# Side-chain swaps in a nanobody against a helix-turn-helix protein

A helical phenylalanine, surrounded by other nonpolar residues, marked the site studied on a helix-turn-helix domain protein from Eubacteriaceae. All structures and effects on binding described here were computed, not measured in an experiment.

Target: MKEKSPSVWDIITPMEAAELLHMSRNSIYKLIHSDNTFPAVQAGNKWLIYKAKIPDWFEQKMACKQRHV

Starting nanobody: QVQLVESGGGSVQAGGSLRLSCAASGSVSSINLMGWFRQAPGKEREGVAALIVKTREPYYANSVKGRFTVSLDNAKNTVYLQMNSLKPEDTALYYCAALRIYLNSRGSLIQNDYWGQGTQVTVSA

Here is the predicted structure of the unmutated complex.
């Protein structure tokens, strides 16, 4: 879905991701901690999110649900 | 609960255009992401286009970039896929999909996916 190298303008905070995705603060942190496929990385004491990879994450999550396990 | 209904599929010759619609109903105010997926016979389902619903920021698979446009009409809760310069390899069953993420009353993260029934697009050479 997306093909880009990340840049500093593609890096967002959990609060910015919550705003972007219409999620609460608690839900975005729960997502980061419970879903290791979500495009987040820990840098020191902070979480950073690769905004540009969110569509790829969505595509992979939805495409995998087609497969019957 | 969310219901998704696609329409607008059909048959066209290569180079033609079609516009798909996906009407969403139910608990639509909390949908985080929506997208279009397609599946051709004998192939895996693949992502075509996606929207971050709140910002309407669009994203496209490389194979359709420049030819397809995804958009959202908030007033009608409807997502569109404008498909131009269609090729025979675009032939597939096209699905609308949505992802809703929320915390339940116990504080557990819930991720619910919703799918339409699909609409067929056929592109003849």

Numbering runs sequentially along each chain, without an antibody scheme. The phenylalanine, target Phe58, initially lay against binder Leu33, Phe37, Ala50 and Leu99. Each mutant carried swaps in the binder and was compared with the running best, at first the starting design.

## 1. Position 33

Swapping leucine 33 to isoleucine in CDR1 ranked worse. The leucine had packed against target Leu21, Ile54, Trp57 and Phe58, whereas the mutant could not be placed reliably. Isoleucine branches closer to the backbone, which may have fitted poorly in this setting.

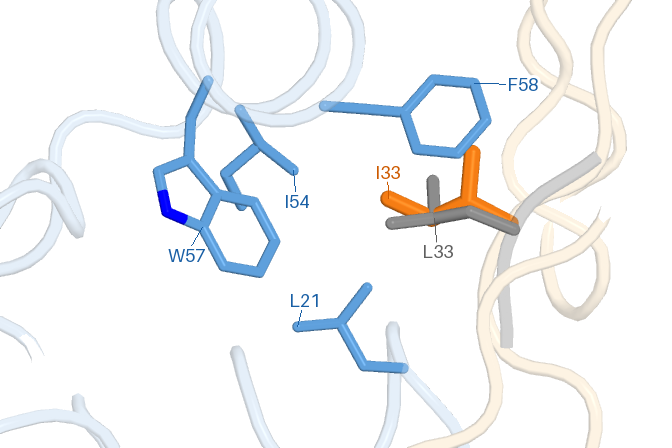
Leucine 33 to isoleucine beside target Leu21, Ile54, Trp57 and Phe58, with the old side chain gray, the new one orange and target residues blue. Throughout, dashed lines are the polar contacts of just the one model drawn; the text follows the consensus of the predictions, so the two can differ.

## 2. Position 97

With alanine 97 changed to leucine in CDR3, the design ranked far worse. The alanine had only grazed target Phe58 and Met62, and the mutant yielded no dependable complex. There may have been too little room for leucine.

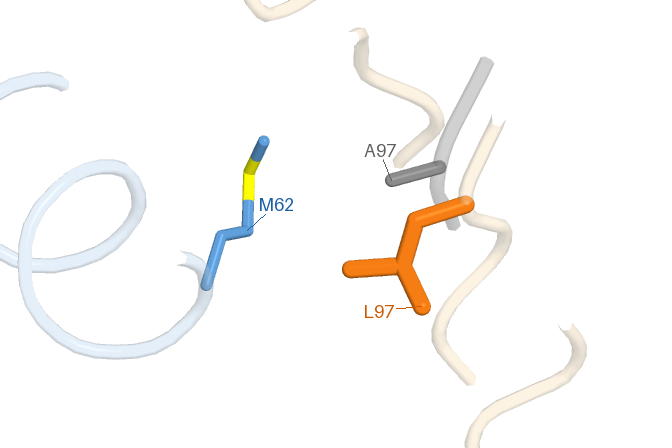
Alanine 97 to leucine near target Met62.

## 3. Position 35

The glycine 35 to serine mutant ranked far worse. This CDR1 glycine had sat at the edge of contact with target Phe58, and with serine the docking became uncertain. Even a small side chain may have crowded the ring.

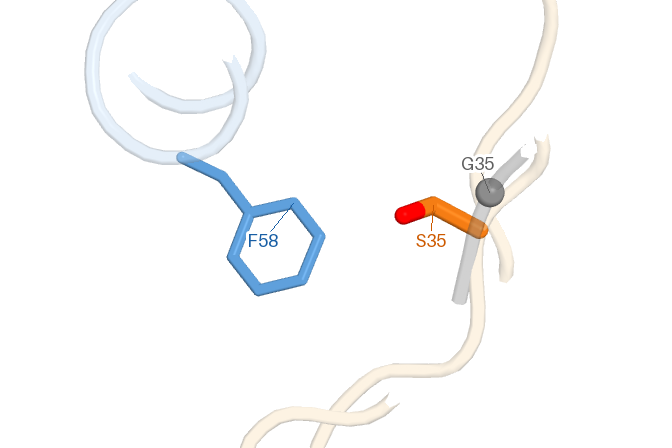
Glycine 35 to serine near target Phe58.

## 4. Positions 54 and 58

Two CDR2 swaps, lysine 54 to arginine and proline 58 to alanine, ranked better and became the running best. Arginine kept the lysine's salt bridge and backbone hydrogen bond to target Glu19, while also packing on target Leu20 and His22. Its broad guanidinium group plausibly helped. Binder residue 58 made no lasting contact in either form, but its contribution was not tested separately.

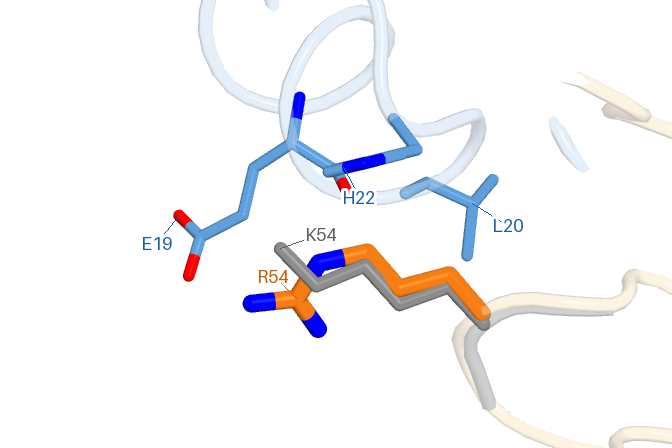
Lysine 54 to arginine with target Glu19, Leu20 and His22.

## 5. Position 32

Changing asparagine 32 to glutamine in CDR1 left the ranking about the same, and the swap was not kept. The longer amide traded a hydrogen bond to the backbone of target Leu21 for packing on Leu21 and Met23, while binder Leu33 lost touch with Leu21. Gains and losses apparently balanced.

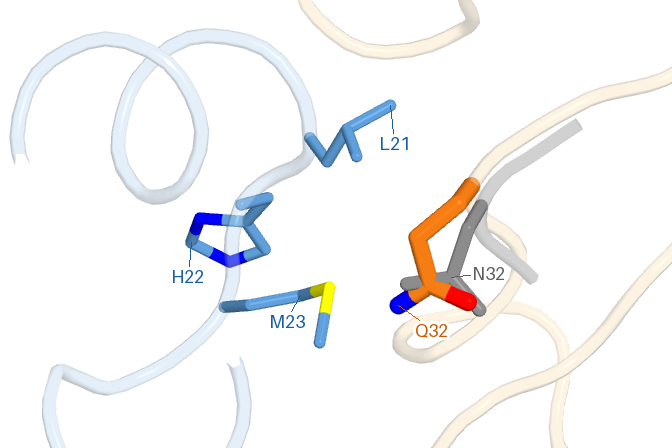
Asparagine 32 to glutamine with target Leu21, His22 and Met23.

## 6. Position 107

Glycine 107 to aspartate, in CDR3, ranked better and was carried forward. The backbone hydrogen bond to target Lys30 remained, and the carboxylate added a salt bridge to that lysine and a hydrogen bond to target Asn26. These polar contacts seemingly outweighed the loss of the salt bridge between binder Asp113 and target Lys65.

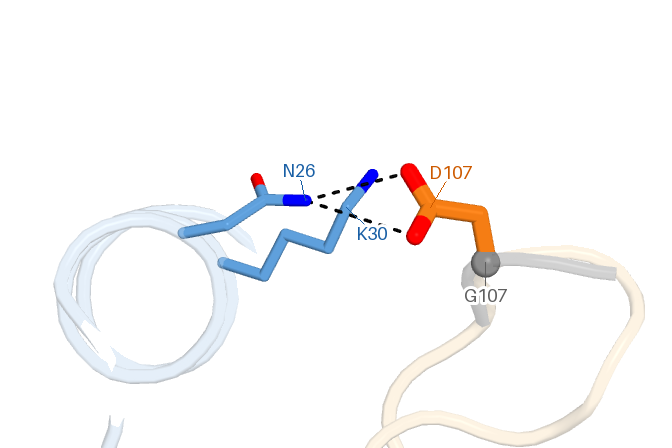
Glycine 107 to aspartate with target Asn26 and Lys30.

## 7. Positions 52 and 101

Combining isoleucine 52 to threonine in CDR2 with isoleucine 101 to methionine in CDR3 ranked far worse. Threonine still touched target Leu20, and methionine extended its reach from target Met23 to Leu31 and Trp57. Elsewhere, binder Thr55 and Glu57 gained contacts with Leu20, while binder Leu99 and Leu109 lost target Met62 and Ser27, respectively. These shifts did not readily explain so large a drop.

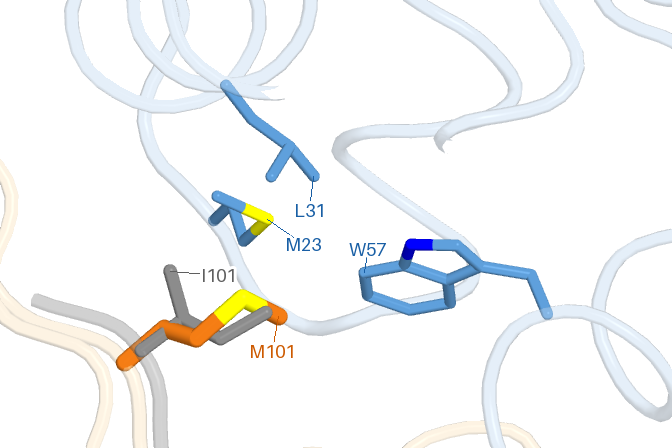
Isoleucine 101 to methionine with target Met23, Leu31 and Trp57.

## 8. Positions 97, 99 and 101

A CDR3 mutant carrying alanine 97 to glycine, leucine 99 to isoleucine and isoleucine 101 to valine ranked far worse. Leu99 had packed on target Trp57, Phe58, Lys61 and Met62, and Ile101 on target Met23. No convincing complex emerged, perhaps because trimming and reshaping these side chains together spoiled the nonpolar fit.

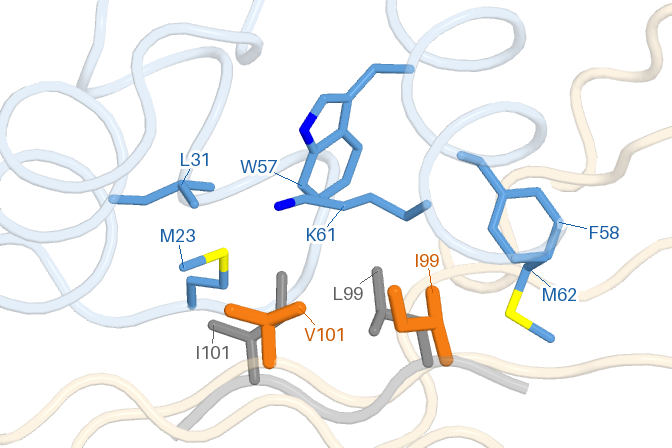
Leucine 99 to isoleucine and isoleucine 101 to valine near target Met23, Leu31, Trp57, Phe58, Lys61 and Met62.

## 9. Positions 99 and 101

Leucine 99 to alanine, paired with isoleucine 101 to leucine, also ranked far worse. The binder's position was unresolved. Alanine would probably leave a gap against target Trp57 and Phe58, although the swap beside target Met23 may have contributed.

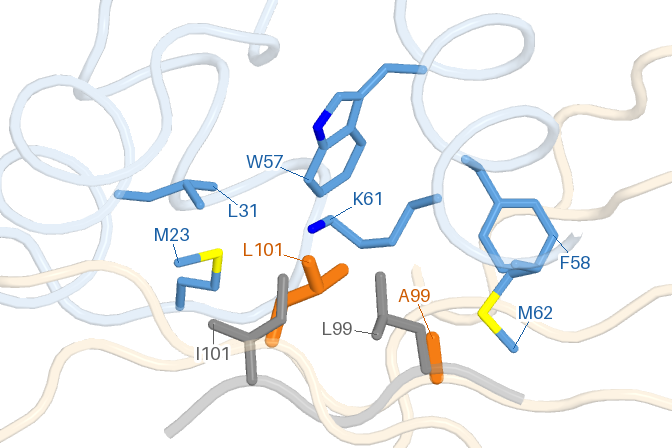
Leucine 99 to alanine and isoleucine 101 to leucine, overlaid on the earlier design's pose, near target Met23, Leu31, Trp57, Phe58, Lys61 and Met62.

## 10. Positions 52 and 114

When isoleucine 52 was swapped to proline and CDR3 tyrosine 114 to aspartate, the design ranked far worse. Ile52 had rested on target Leu20, and Tyr114 had only brushed target Met62. The mutant lacked a credible binding mode. Proline may have distorted CDR2, but the new charge could also have been responsible.

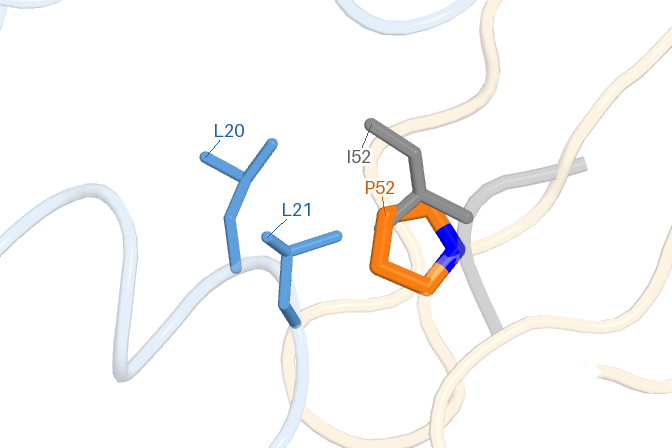
Isoleucine 52 to proline near target Leu20 and Leu21.

## 11. Position 55

Threonine 55 to proline ranked far worse on its own. The threonine had packed on target Leu20, and the mutant could not be docked with confidence. Proline restricts the backbone and removes its amide hydrogen, possibly disturbing this CDR2 turn.

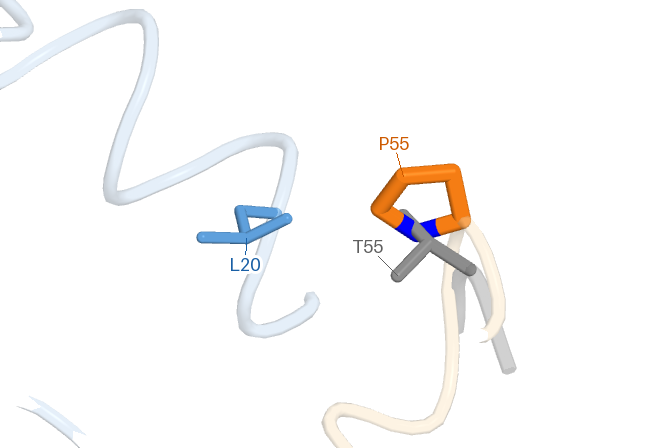
Threonine 55 to proline near target Leu20.

## 12. Positions 33 and 99

The mutant with leucine 33 to arginine and leucine 99 to isoleucine ranked far worse. Both leucines had lain against target Phe58, and no reliable arrangement remained. Burying a charge there would probably be costly, though Ile99 had also appeared in mutant 8 and could share the blame.

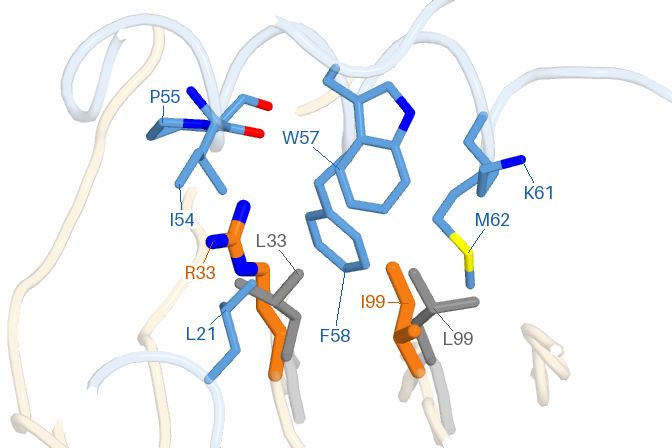
Leucine 33 to arginine and leucine 99 to isoleucine, overlaid on the earlier design's pose, near target Leu21, Ile54, Pro55, Trp57, Phe58, Lys61 and Met62.

## 13. Positions 32, 33 and 113

Together, asparagine 32 to glutamine, leucine 33 to isoleucine and CDR3 aspartate 113 to phenylalanine ranked better, giving a new running best. Gln32 again traded its hydrogen bond for packing, and Ile33 retained target Leu21 and Phe58. Where the aspartate had touched only target Met62, the ring also lay along target Lys61 and Lys65, whose long aliphatic stems suit an aromatic neighbor. Binder Ala97 gained packing on Met62, while binder Leu99 lost Lys61 and Met62, and binder Gln111 lost its hydrogen bond to Lys61.

Neither CDR1 swap had helped alone in earlier backgrounds, making Phe113 the likeliest contributor, though it was never isolated.

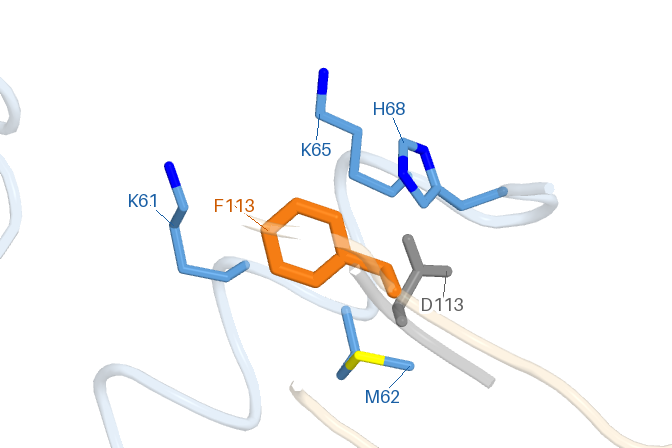
Aspartate 113 to phenylalanine with target Lys61, Met62, Lys65 and His68.

## 14. Positions 57 and 107

Glutamate 57 to aspartate in CDR2, with aspartate 107 to asparagine, ranked level with the running best and was not adopted. The shorter acid preserved the salt bridge to target Lys51. Asparagine lost the salt bridge to target Lys30 but kept the hydrogen bonds to Asn26 and Lys30, suggesting that charge at binder position 107 was dispensable.

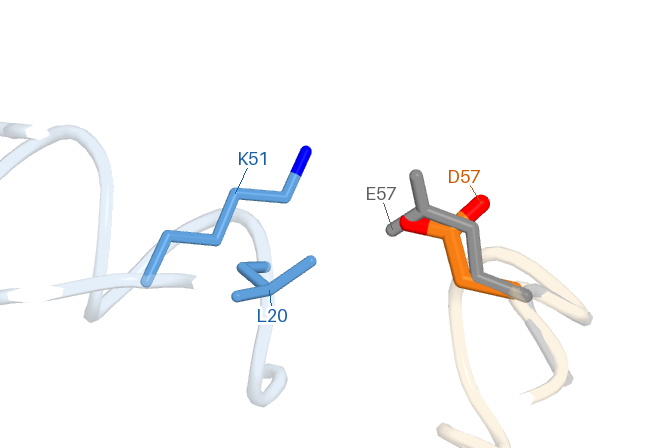
Glutamate 57 to aspartate with target Leu20 and Lys51.

## 15. Positions 33 and 59

Swapping isoleucine 33 to valine and CDR2 tyrosine 59 to tryptophan ranked far worse. The shorter valine kept target Phe58 but no longer reached Leu21. Tryptophan retained target Pro55 but lost the tyrosine's packing on Met1 and Lys2. Either loss could have mattered.

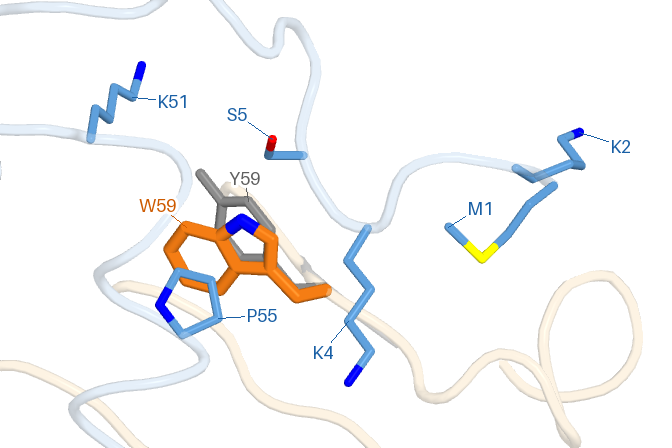
Tyrosine 59 to tryptophan with target Met1, Lys2, Lys4, Ser5, Lys51 and Pro55.

## 16. Positions 35, 55 and 107

Glycine 35 to asparagine, threonine 55 to isoleucine and aspartate 107 to tyrosine jointly ranked far worse. Ile55 still touched target Leu20, but Tyr107 kept only the backbone hydrogen bond to target Lys30. Asn35 pressed on target Phe58, which lost binder Phe37 and Ala50 while gaining Phe113. Crowding at position 35 would agree with mutant 3, although the other swaps prevented a firm assignment.

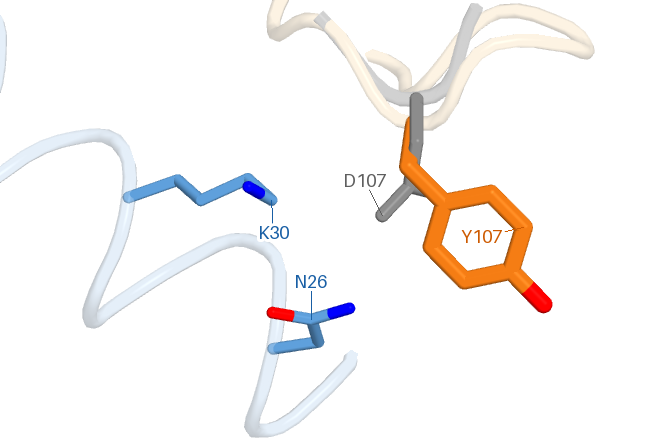
Aspartate 107 to tyrosine with target Asn26 and Lys30.

## What the predictions favor

Mutant 13 was the best overall, ranking far better than the start with a confidently predicted interface. It carried Gln32, Ile33, Arg54, Ala58, Asp107 and Phe113.

Final nanobody: QVQLVESGGGSVQAGGSLRLSCAASGSVSSIQIMGWFRQAPGKEREGVAALIVRTREAYYANSVKGRFTVSLDNAKNTVYLQMNSLKPEDTALYYCAALRIYLNSRDSLIQNFYWGQGTQVTVSA

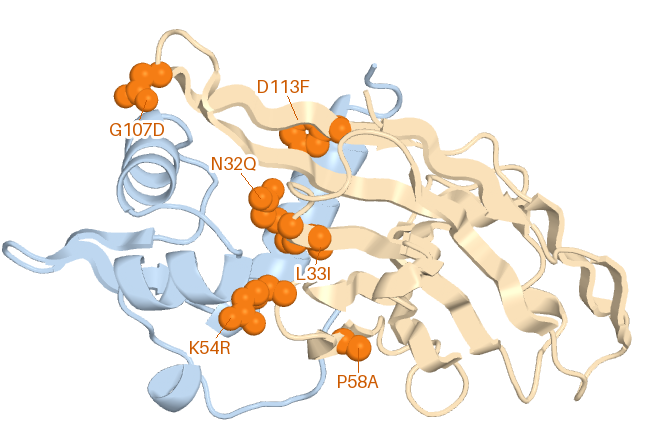
The final complex, with the target pale blue, the binder pale orange and side chains differing from the start as orange spheres.

The predictions favored a closely fitted nonpolar center. Binder Ile33, Phe37, Ala50 and Leu99 surrounded target Phe58, with Gly35 and Ala97 apparently leaving necessary room. Binder Ile52 and Thr55 covered target Leu20, Ile101 met Met23, and Tyr59 lay on Pro55. An aromatic residue at binder position 113 appeared to suit target Lys61, Met62 and Lys65.

At the rim, the modelled interface favored arginine at binder position 54 facing target Glu19, an acid at 57 facing Lys51, and aspartate or asparagine at 107 to hydrogen-bond with Asn26.

The clearest changes to avoid were added bulk at binder positions 35 and 97 and proline at 55. Replacing Ile52, Leu99 or Ile101, or placing valine or arginine at 33, also accompanied much poorer rankings, though only in combination with other swaps.